# A nanobody against thioredoxin from Roseiconus lacunae

The target is thioredoxin from the bacterium Roseiconus lacunae, and the binder is a nanobody. Each chain is numbered sequentially from its first residue.

Target sequence: MKEIGESDFQSVVLDSEGVVLVDFWATWCGPCQRQGPVIDELSTEMGKQFVFAKVDIDQHPNLAYEYGIEALPTLMVFKGGKAVEQLVGMHDADQLRKSLESAAAE

Starting nanobody, the first baseline: QVQLQESGGGLVQAGGSLRLSCAASGSIFSMLTMGWYRQAPGKQRELVAVIDGGDTDYADSVKGRFTISRDNAKNTVYLQMDSLRPEDTAVYYCNAKLWGEYVRFYWGQGTQVTVSS

Predicted structure:
């Protein structure tokens, strides 16, 4: 899963025509440490179909403010550069797969 | 909803002291992990100090000079800053975290600290 920030968020997320899952996280966030491996495994399964990225909110607080991130972990699904779903808290692989496939079908 | 308001910033000469305060609104203050971050011009925001219950931790650059404390009766967290250096010049932000199944977090608006040589 690619780590991104303010310098490459535009090209990786907003300029993408497809579906991108962004994991907003921080090093002090225990649940985030459990969420990351779930997304890494999913990215191995579905990395040809979807883009998977993470943002450290302590390193990139302006991105967190821009997208209204007030709790961690928060996952955001983008399609065609537009945020289409926000998922607060831990989500398992089946939940994330359903969200990604739903966004793709839109 | 938790709201945080910093105060106590200002201009001080190197070697001097300041005490920052952060007043928190709401009835859950004792449940919060409280902390201070700072952001100098052109730099990323960095953790300065954190307090959770009786436990404290500090960035290496401020250990021995800064002390975080809290007063649960006043819903207030303090940062005592001693032996200030020009490198401590920054906007200082109060932060609160509420731990649970997921972590909620809150930021103050910041207070400017300027240390002149």
């Amino acid at each position: 899963m690619k780590e991104i920030g303010e310098s490459d968020f535009q090209s990786v997320v907003l300029d993408s025509e497809g579906v991108v899952l962004v994991d907003f996280w921080a090093t002090w966030c225990g649940p985030c440490q459990r969420q990351g491996p779930v997304i890494d495994e999913l990215s191995t399964e579905m990395g040809k179909q979807f883009v998977f990225a993470k943002v450290d909110i302590d390193q990139h607080p302006n991105l967190a403010y821009e997208y209204g991130i007030e709790a961690l972990p928060t996952l955001m699904v983008f399609k065609g550069g537009k945020a289409v779903e926000q998922l607060v808290g831990m989500h398992d692989a089946d939940q994330l797969r359903k969200s990604l496939e739903s966004a793709a079908a839109e | 909803q938790v709201q945080l308001q910093e105060s106590g910033g200002g201009l001080v000469q190197a070697g001097g002291s300041l005490r920052l305060s952060c007043a928190a609104s709401g009835s859950i203050f004792s449940m919060l992990t409280m902390g201070w971050y700072r952001q100098a011009p052109g730099k990323q925001r960095e953790l300065v100090a954190v307090i959770d219950g009786g436990d404290t931790d500090y960035a290496d650059s401020v250990k021995g000079r800064f002390t975080i404390s809290r007063d649960n009766a006043k819903n207030t967290v303090y940062l005592q800053m001693d032996s200030l250096r020009p490198e401590d010049t920054a906007v200082y932000y109060c932060n609160a975290k509420l731990w649970g199944e997921y972590v909620r977090f809150y930021w103050g608006q910041g207070t400017q600290v300027t240390v002149s040589s």

The structures and the effects on binding described here are all computed: they are plausible guesses from a structure prediction model, and nothing was measured.

Trial 1. Two edits were made in the nanobody's third loop, CDR3: leucine 98 to aspartate and phenylalanine 105 to methionine. Leu98 had no steady contact with the target. Phe105 was packed against the target's Ile57, Ile69, Glu70, Ala71 and Leu72, and its backbone hydrogen-bonded with that of Glu70. The pair ranked worse than the baseline, which stayed as it was. The model gave no reliable placement for either new residue, so their contacts are unknown. A likely suspect is the negative charge put in place of a greasy leucine, though the trial cannot separate the two edits.

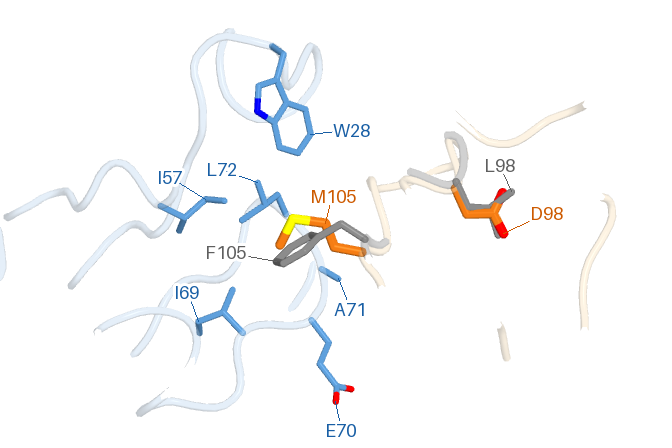
Close-up of leucine 98 to aspartate and phenylalanine 105 to methionine, with the old side chains gray, the new ones orange and target residues including Trp28, Ile57, Glu70 and Leu72 blue. Here and below, any dashes link polar atoms that lie close in one sampled model; the text counts only contacts that most of the models share.

Trial 2. The edits were lysine 97 to serine and phenylalanine 105 to tyrosine, both in CDR3. Lys97 lay against the target's Trp28, while Phe105 filled the site around Ile57, Ala71 and Leu72 described above. Predicted affinity decreased, and neither edit was kept. Where the two new side chains would sit could not be told with confidence. Serine is much shorter than lysine and uncharged, so it probably cannot cover Trp28 in the same way.

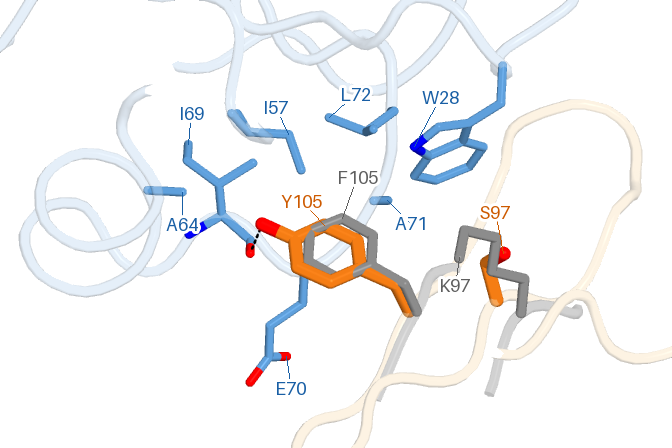
Close-up of lysine 97 to serine and phenylalanine 105 to tyrosine, beside the target's Trp28, Ile57, Glu70, Ala71 and Leu72.

Trial 3. Three CDR3 residues changed together: tryptophan 99 to leucine, tyrosine 102 to phenylalanine and phenylalanine 105 to proline. In the baseline, Trp99 stacked its bulk on the target's Trp28, Tyr102 rested on Ala71, Val88 and Gly89, and Phe105 held its usual place. The variant came out behind in the prediction, and the baseline stood. None of the three replacements could be positioned reliably. Proline is smaller than phenylalanine and would be expected to leave part of the 105 site empty, but any of the edits could have contributed.

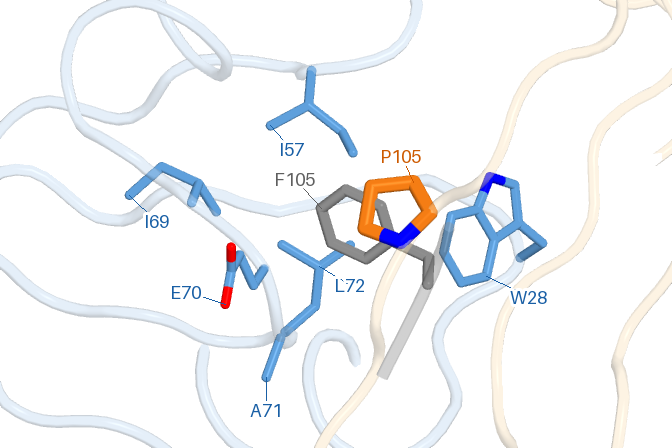
Close-up of phenylalanine 105 to proline, with the target's Ile57, Ile69, Glu70, Ala71 and Leu72 among the residues drawn.

Trial 4. Here tryptophan 99 became isoleucine and tyrosine 102 became arginine. The first had been in contact with the target's Trp28, the second with Ala71, Val88 and Gly89. Computed binding went down, so both edits were dropped. The new contacts were left unresolved. Arginine brings a positive charge to a largely nonpolar patch, which is a plausible cost; the loss of an aromatic ring at 99 may be another.

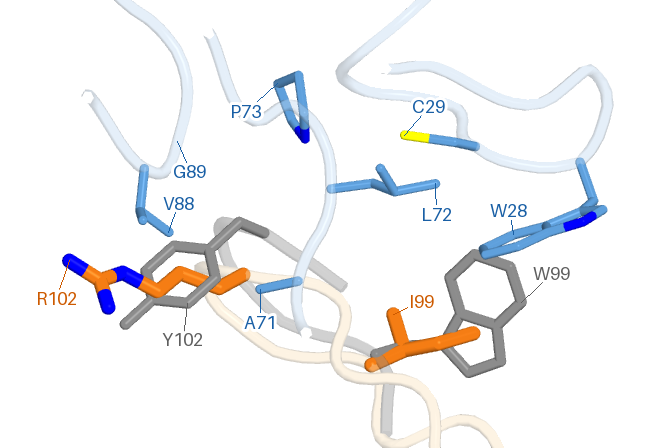
Close-up of tryptophan 99 to isoleucine and tyrosine 102 to arginine, the variant laid onto the earlier design's pose, near the target's Trp28, Ala71, Val88 and Gly89.

Trial 5. The edits were tyrosine 102 to phenylalanine and arginine 104 to tyrosine. Tyr102 covered the target's Ala71, Val88 and Gly89, and Arg104 only grazed Glu70 and Ala71. Predicted affinity was lower, and the baseline was retained. The model was unsure where either ring belonged. Phenylalanine differs from tyrosine only by a missing hydroxyl, so the bulky ring at 104 may have mattered more, but the contacts do not settle it.

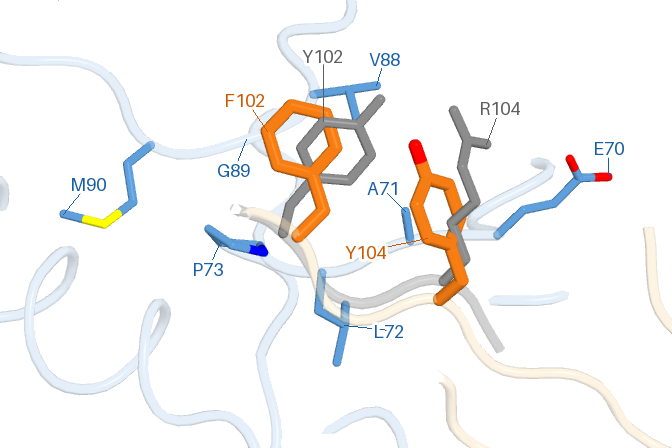
Close-up of tyrosine 102 to phenylalanine and arginine 104 to tyrosine, beside the target's Glu70, Ala71, Val88 and Gly89.

Trial 6. Tyrosine 102 was changed to aspartate and valine 103 to leucine. Tyr102 sat on the target's Ala71, Val88 and Gly89. Val103 pressed against Trp28, and its backbone shared a hydrogen bond with the backbone of Leu72. The variant ranked worse and was set aside. No trustworthy position emerged for either residue. A small, negatively charged aspartate suits a nonpolar surface poorly, which probably hurt; the effect of the larger side chain at 103 cannot be judged separately.

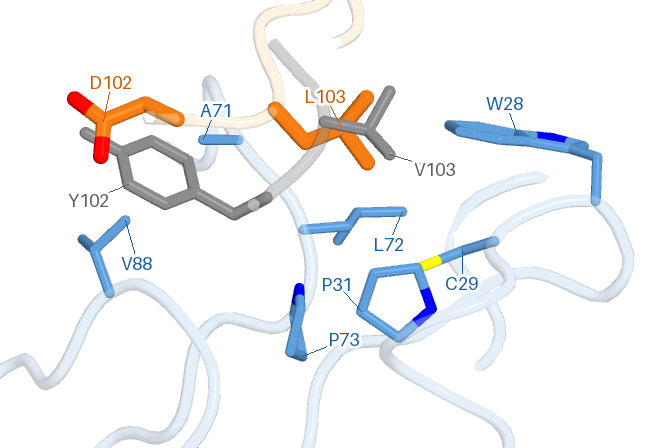
Close-up of tyrosine 102 to aspartate and valine 103 to leucine, the variant laid onto the earlier design's pose, with the target's Trp28, Ala71, Leu72 and Val88 among the residues drawn.

Trial 7. Threonine 33 in the first loop, CDR1, became valine, and lysine 97 became glutamate. Thr33 made no steady contact with the target, whereas Lys97 lay along Trp28. In the prediction this pair fell behind the baseline, which did not change. Both new side chains were placed too uncertainly to read. Glutamate reverses the charge at 97, and that is the likelier source of trouble, given that Thr33 was not at the interface.

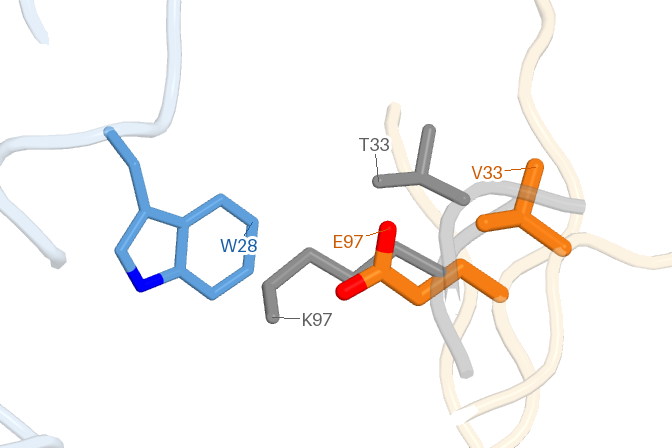
Close-up of threonine 33 to valine and lysine 97 to glutamate, with the target's Trp28.

Trial 8. The edits were lysine 97 to arginine and valine 103 to methionine. Both original residues touched the target's Trp28, and Val103 also had its backbone hydrogen bond with Leu72. Predicted affinity went down, and neither edit was carried forward. The model offered no dependable contacts for the replacements. Arginine keeps the positive charge, so charge loss cannot be the explanation here. Methionine is larger than valine and may not fit the space at 103.

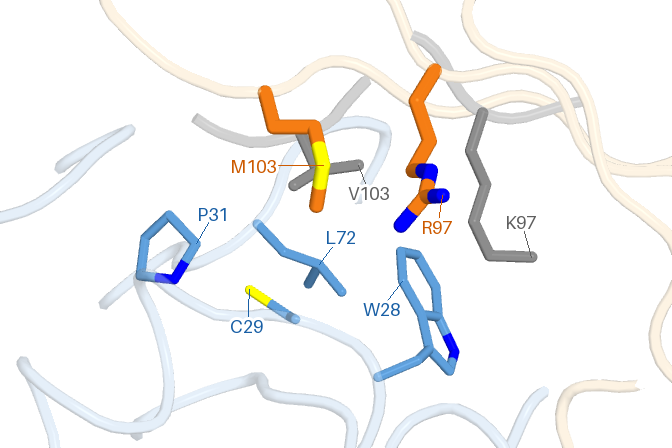
Close-up of lysine 97 to arginine and valine 103 to methionine, near the target's Trp28, Cys29, Pro31 and Leu72.

Trial 9. Glutamate 101 was changed to proline and phenylalanine 105 to tyrosine. Glu101 just reached the target's Pro31; Phe105 was buried among Ile57, Ile69, Glu70, Ala71 and Leu72. The result was a worse rank, and the baseline remained in place. Neither residue had a clear location in the modelled complex. Tyrosine adds a polar hydroxyl to a side chain surrounded mostly by nonpolar neighbors, a possible penalty, though proline at 101 may share the blame.

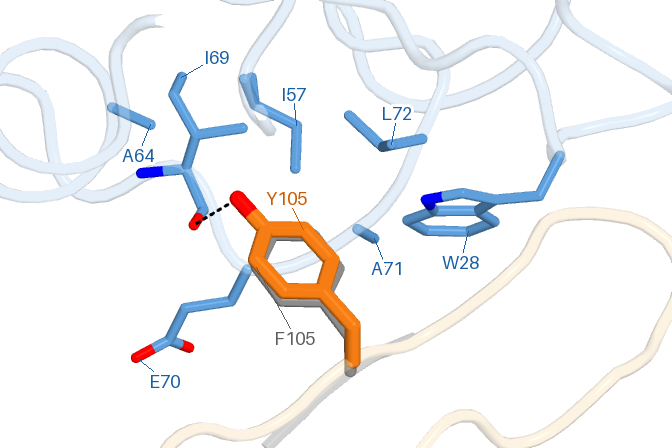
Close-up of phenylalanine 105 to tyrosine, with the target's Ile57, Ala64, Ile69, Ala71 and Leu72 among the residues drawn.

Trial 10. Two CDR1 edits, isoleucine 28 to threonine and methionine 31 to leucine, were combined with phenylalanine 105 to methionine. Ile28 and Met31 had no steady target contact, and Phe105 occupied the site described above. This variant ranked better, and all three edits entered the new baseline. Thr28 and Leu31 still stayed clear of the target. Met105 kept Ile57, Glu70, Ala71, Leu72 and the backbone hydrogen bond, gave up Ile69 and gained Trp28. A flexible, nonpolar side chain may adapt well here, but the CDR1 edits could have helped indirectly. The same methionine had failed beside Asp98 in trial 1.

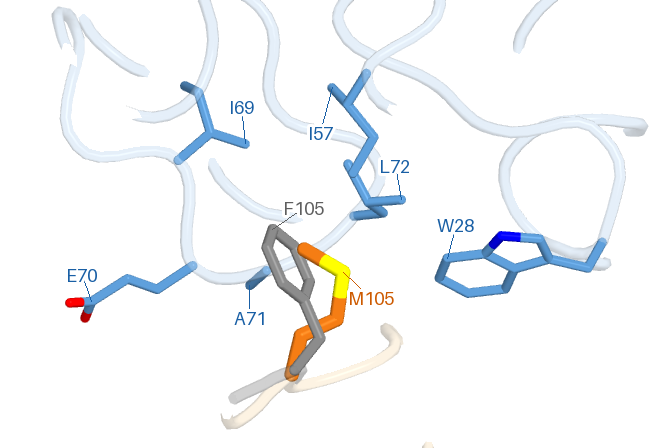
Close-up of phenylalanine 105 to methionine, with the target's Trp28, Ile57, Ile69, Glu70, Ala71 and Leu72.

Trial 11. Starting from that design, tryptophan 99 became leucine and valine 103 became isoleucine. Trp99 touched the target's Trp28; Val103 now reached Pro31 as well as Trp28 and kept its backbone bond with Leu72. Computed binding dropped sharply, and the baseline was unchanged. The placement of both new residues was too doubtful to interpret. Leucine has no aromatic ring to set against Trp28, a probable loss, while isoleucine is slightly bulkier than valine.

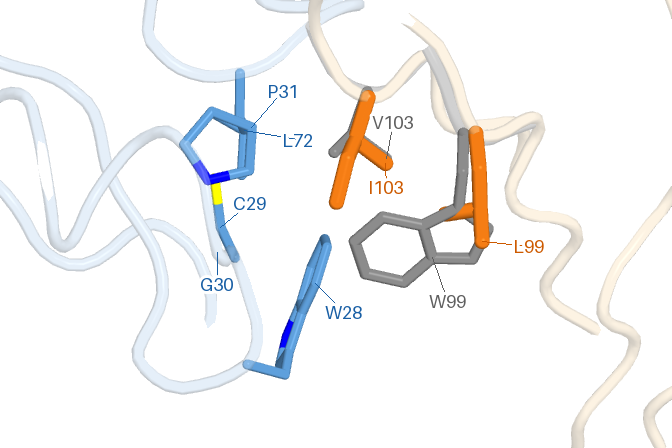
Close-up of tryptophan 99 to leucine and valine 103 to isoleucine, near the target's Trp28, Cys29, Pro31 and Leu72.

Trial 12. The edits were lysine 97 to isoleucine and glycine 100 to methionine. Lys97 rested on the target's Trp28, and Gly100 came only lightly against Pro31. Predicted affinity was far lower, so neither was adopted. What the two side chains would touch remained unclear. Methionine puts a long side chain where glycine has none, close to the target, and crowding is a reasonable guess; the loss of lysine's charge may also count.

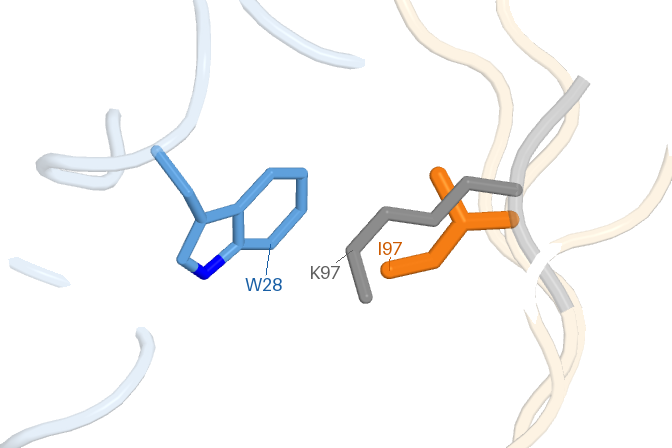
Close-up of lysine 97 to isoleucine, with the target's Trp28.

Trial 13. Three edits came together: lysine 97 to serine, glutamate 101 to arginine and valine 103 to threonine. Lys97 contacted the target's Trp28, Glu101 skimmed Pro31, and Val103 packed on Trp28 and Pro31 with its backbone bonded to Leu72. The variant ranked far worse, and the baseline held. All three new residues were left without a dependable position. Threonine is close to valine in size but more polar, which may suit this nonpolar contact less well; serine's short reach at 97 is another candidate.

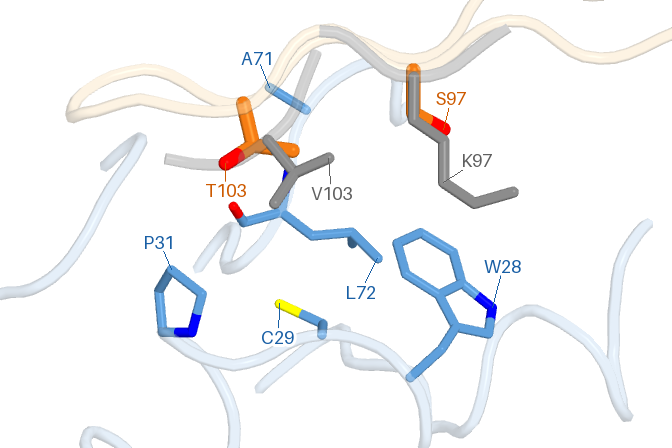
Close-up of lysine 97 to serine and valine 103 to threonine, the variant laid onto the earlier design's pose, beside the target's Trp28, Pro31 and Leu72.

Trial 14. Tryptophan 99 was changed to histidine and arginine 104 to isoleucine. Trp99 packed on the target's Trp28, and Arg104 had a faint contact with Glu70 and Ala71. Predicted affinity increased by a large margin, and both edits joined the baseline. Yet His99 touched Trp28 only lightly, and Ile104 brushed the same two residues as arginine had. The listed contacts therefore do not explain the size of the gain. Histidine's smaller ring may relieve crowding around Trp28, but the two edits were never separated.

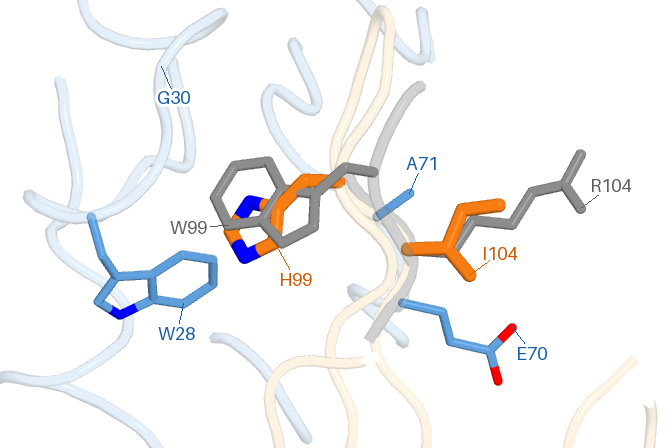
Close-up of tryptophan 99 to histidine and arginine 104 to isoleucine, with the target's Trp28, Gly30, Glu70 and Ala71.

Trial 15. The edits were tyrosine 102 to leucine, valine 103 to methionine and methionine 105 to histidine. Tyr102 covered the target's Ala71, Val88 and Gly89; Val103 packed on Trp28 and Cys29; Met105 lay among Trp28, Ile57, Glu70, Ala71 and Leu72. The backbones of 103 and 105 were bonded to Leu72 and Glu70. The prediction put this variant far behind, and nothing was carried forward. No new contact could be assigned with confidence. Histidine is more polar than methionine and probably suits the 105 site less well, but three central residues had changed at once.

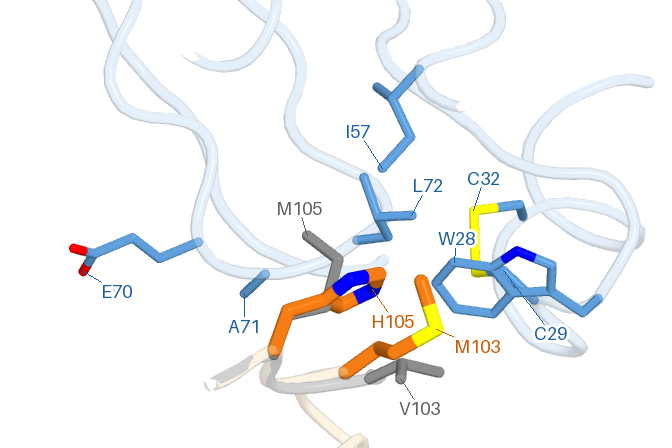
Close-up of valine 103 to methionine and methionine 105 to histidine, the variant laid onto the earlier design's pose, with the target's Trp28, Ile57, Glu70 and Leu72 among the residues drawn.

Trial 16. Glutamate 101 became aspartate and isoleucine 104 became leucine. Glu101 made slight contact with the target's Pro31 and Arg34, and Ile104 with Glu70 and Ala71. The pair ranked worse, leaving the baseline intact. This time both residues were placed: Leu104 kept the same light touches, while Asp101 kept Pro31 but lost Arg34. The shorter acid probably cannot reach that far, though so small a change in contact is only a partial explanation.

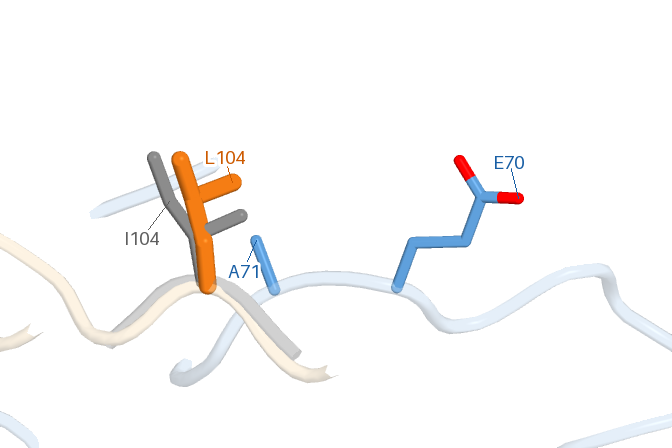
Close-up of isoleucine 104 to leucine, with the target's Glu70 and Ala71.

Trial 17. The edits were glutamate 101 to leucine and tyrosine 102 to methionine. Glu101 lightly met the target's Pro31 and Arg34, and Tyr102 sat on Ala71, Val88 and Gly89. Predicted affinity was higher, and both edits were added to the baseline. Leu101 now grazed Pro31 and Met90. Met102 held Val88 and Gly89 but released Ala71, which Met105 let go of too. The gain thus came without more packing overall; nonpolar side chains may simply suit this nonpolar surface better.

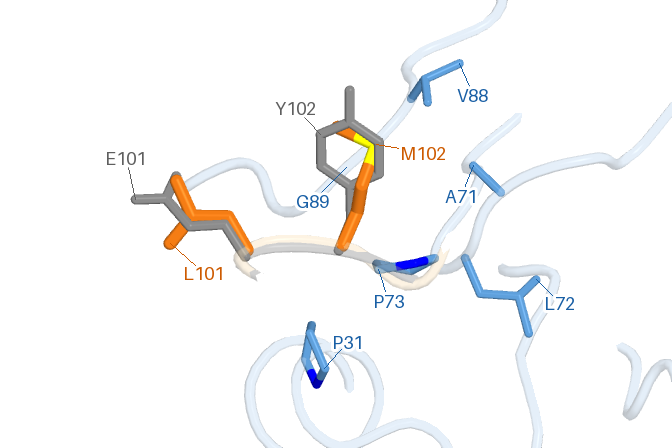
Close-up of glutamate 101 to leucine and tyrosine 102 to methionine, near the target's Pro31, Ala71, Val88 and Gly89.

Trial 18. Glycine 100 was changed to valine, and methionine 105 was returned to phenylalanine. Gly100 passed close to the target's Pro31, and Met105 packed on Trp28, Ile57, Glu70 and Leu72 with its backbone bond to Glu70. Computed binding went down by a wide margin, and the baseline stood. The modelled positions of both residues were unreliable. Valine's added bulk at 100 is a plausible cause, and the stiffer ring at 105 may fit the altered loop less well.

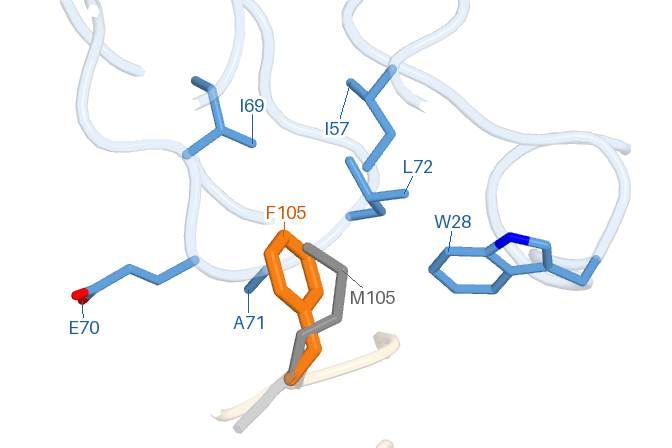
Close-up of methionine 105 to phenylalanine, with the target's Trp28, Ile57, Glu70, Ala71 and Leu72 among the residues drawn.

Trial 19. Three edits were combined: lysine 97 to asparagine, glycine 100 to alanine and methionine 102 to arginine. Lys97 lay on the target's Trp28, Gly100 was barely in reach of Pro31, and Met102 packed on Val88 and Gly89. The variant came out far behind, and none of the edits was kept. Their new surroundings could not be determined. Arginine's charge in place of a nonpolar methionine is the likeliest problem, but the other two edits may have added to it.

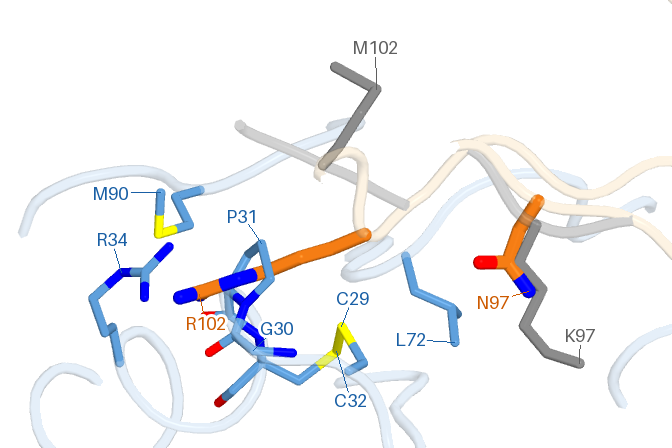
Close-up of lysine 97 to asparagine and methionine 102 to arginine, the variant laid onto the earlier design's pose, with the target's Cys29, Pro31, Arg34 and Met90 among the residues drawn.

The overall best was the design from trial 17. It carries Thr28, Leu31, His99, Leu101, Met102, Ile104 and Met105, and it ranked far better than the starting nanobody in the prediction.

Final nanobody: QVQLQESGGGLVQAGGSLRLSCAASGSTFSLLTMGWYRQAPGKQRELVAVIDGGDTDYADSVKGRFTISRDNAKNTVYLQMDSLRPEDTAVYYCNAKLHGLMVIMYWGQGTQVTVSS

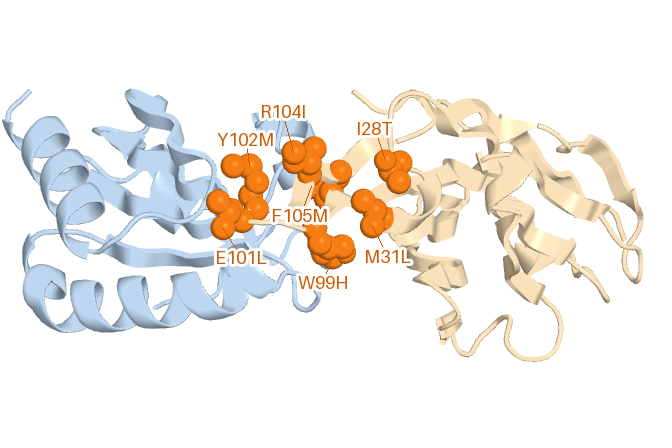
The whole final complex, target pale blue and binder pale orange, with the side chains that differ from the start shown as orange spheres.

## What this target wants from a binder

The predicted interface centers on the target's Trp28, part of thioredoxin's well-known active site, and on the neighboring loops around Ile57, Glu70 to Leu72, and Val88 to Gly89. CDR3 does most of the work, with the framework's Gln44, never edited, adding a contact to Pro61.

At 105 the predictions favor a nonpolar side chain that fills the space between Trp28, Ile57 and Leu72. Methionine appears in the best design, though it also appeared in a losing pair; variants with tyrosine, histidine or proline all fell behind. At 103 they favor keeping valine: every variant with a larger nonpolar residue or with threonine lost, always alongside other edits. The backbone hydrogen bonds of 103 with Leu72 and of 105 with Glu70 persist in the final model and seem worth preserving.

At 102, facing Val88 and Gly89, methionine did best, and variants with aspartate or arginine lost, so charge looks unwelcome. Being nonpolar is not sufficient, since variants with phenylalanine or leucine also lost. At 97, lysine against Trp28 outlasted every replacement, including arginine. At 100, glycine is the safe choice, as each variant with a side chain there ranked far worse.

The peripheral positions are less certain. Histidine 99 with isoleucine 104, and leucine 101 with methionine 102, succeeded as pairs, so no single member can be credited. Even small departures, such as leucine at 104 alongside aspartate at 101, ranked worse. The predictions therefore favor a compact, mostly nonpolar CDR3 with lysine kept at 97, and they advise against bulk at 100 or 103 and charge at 102.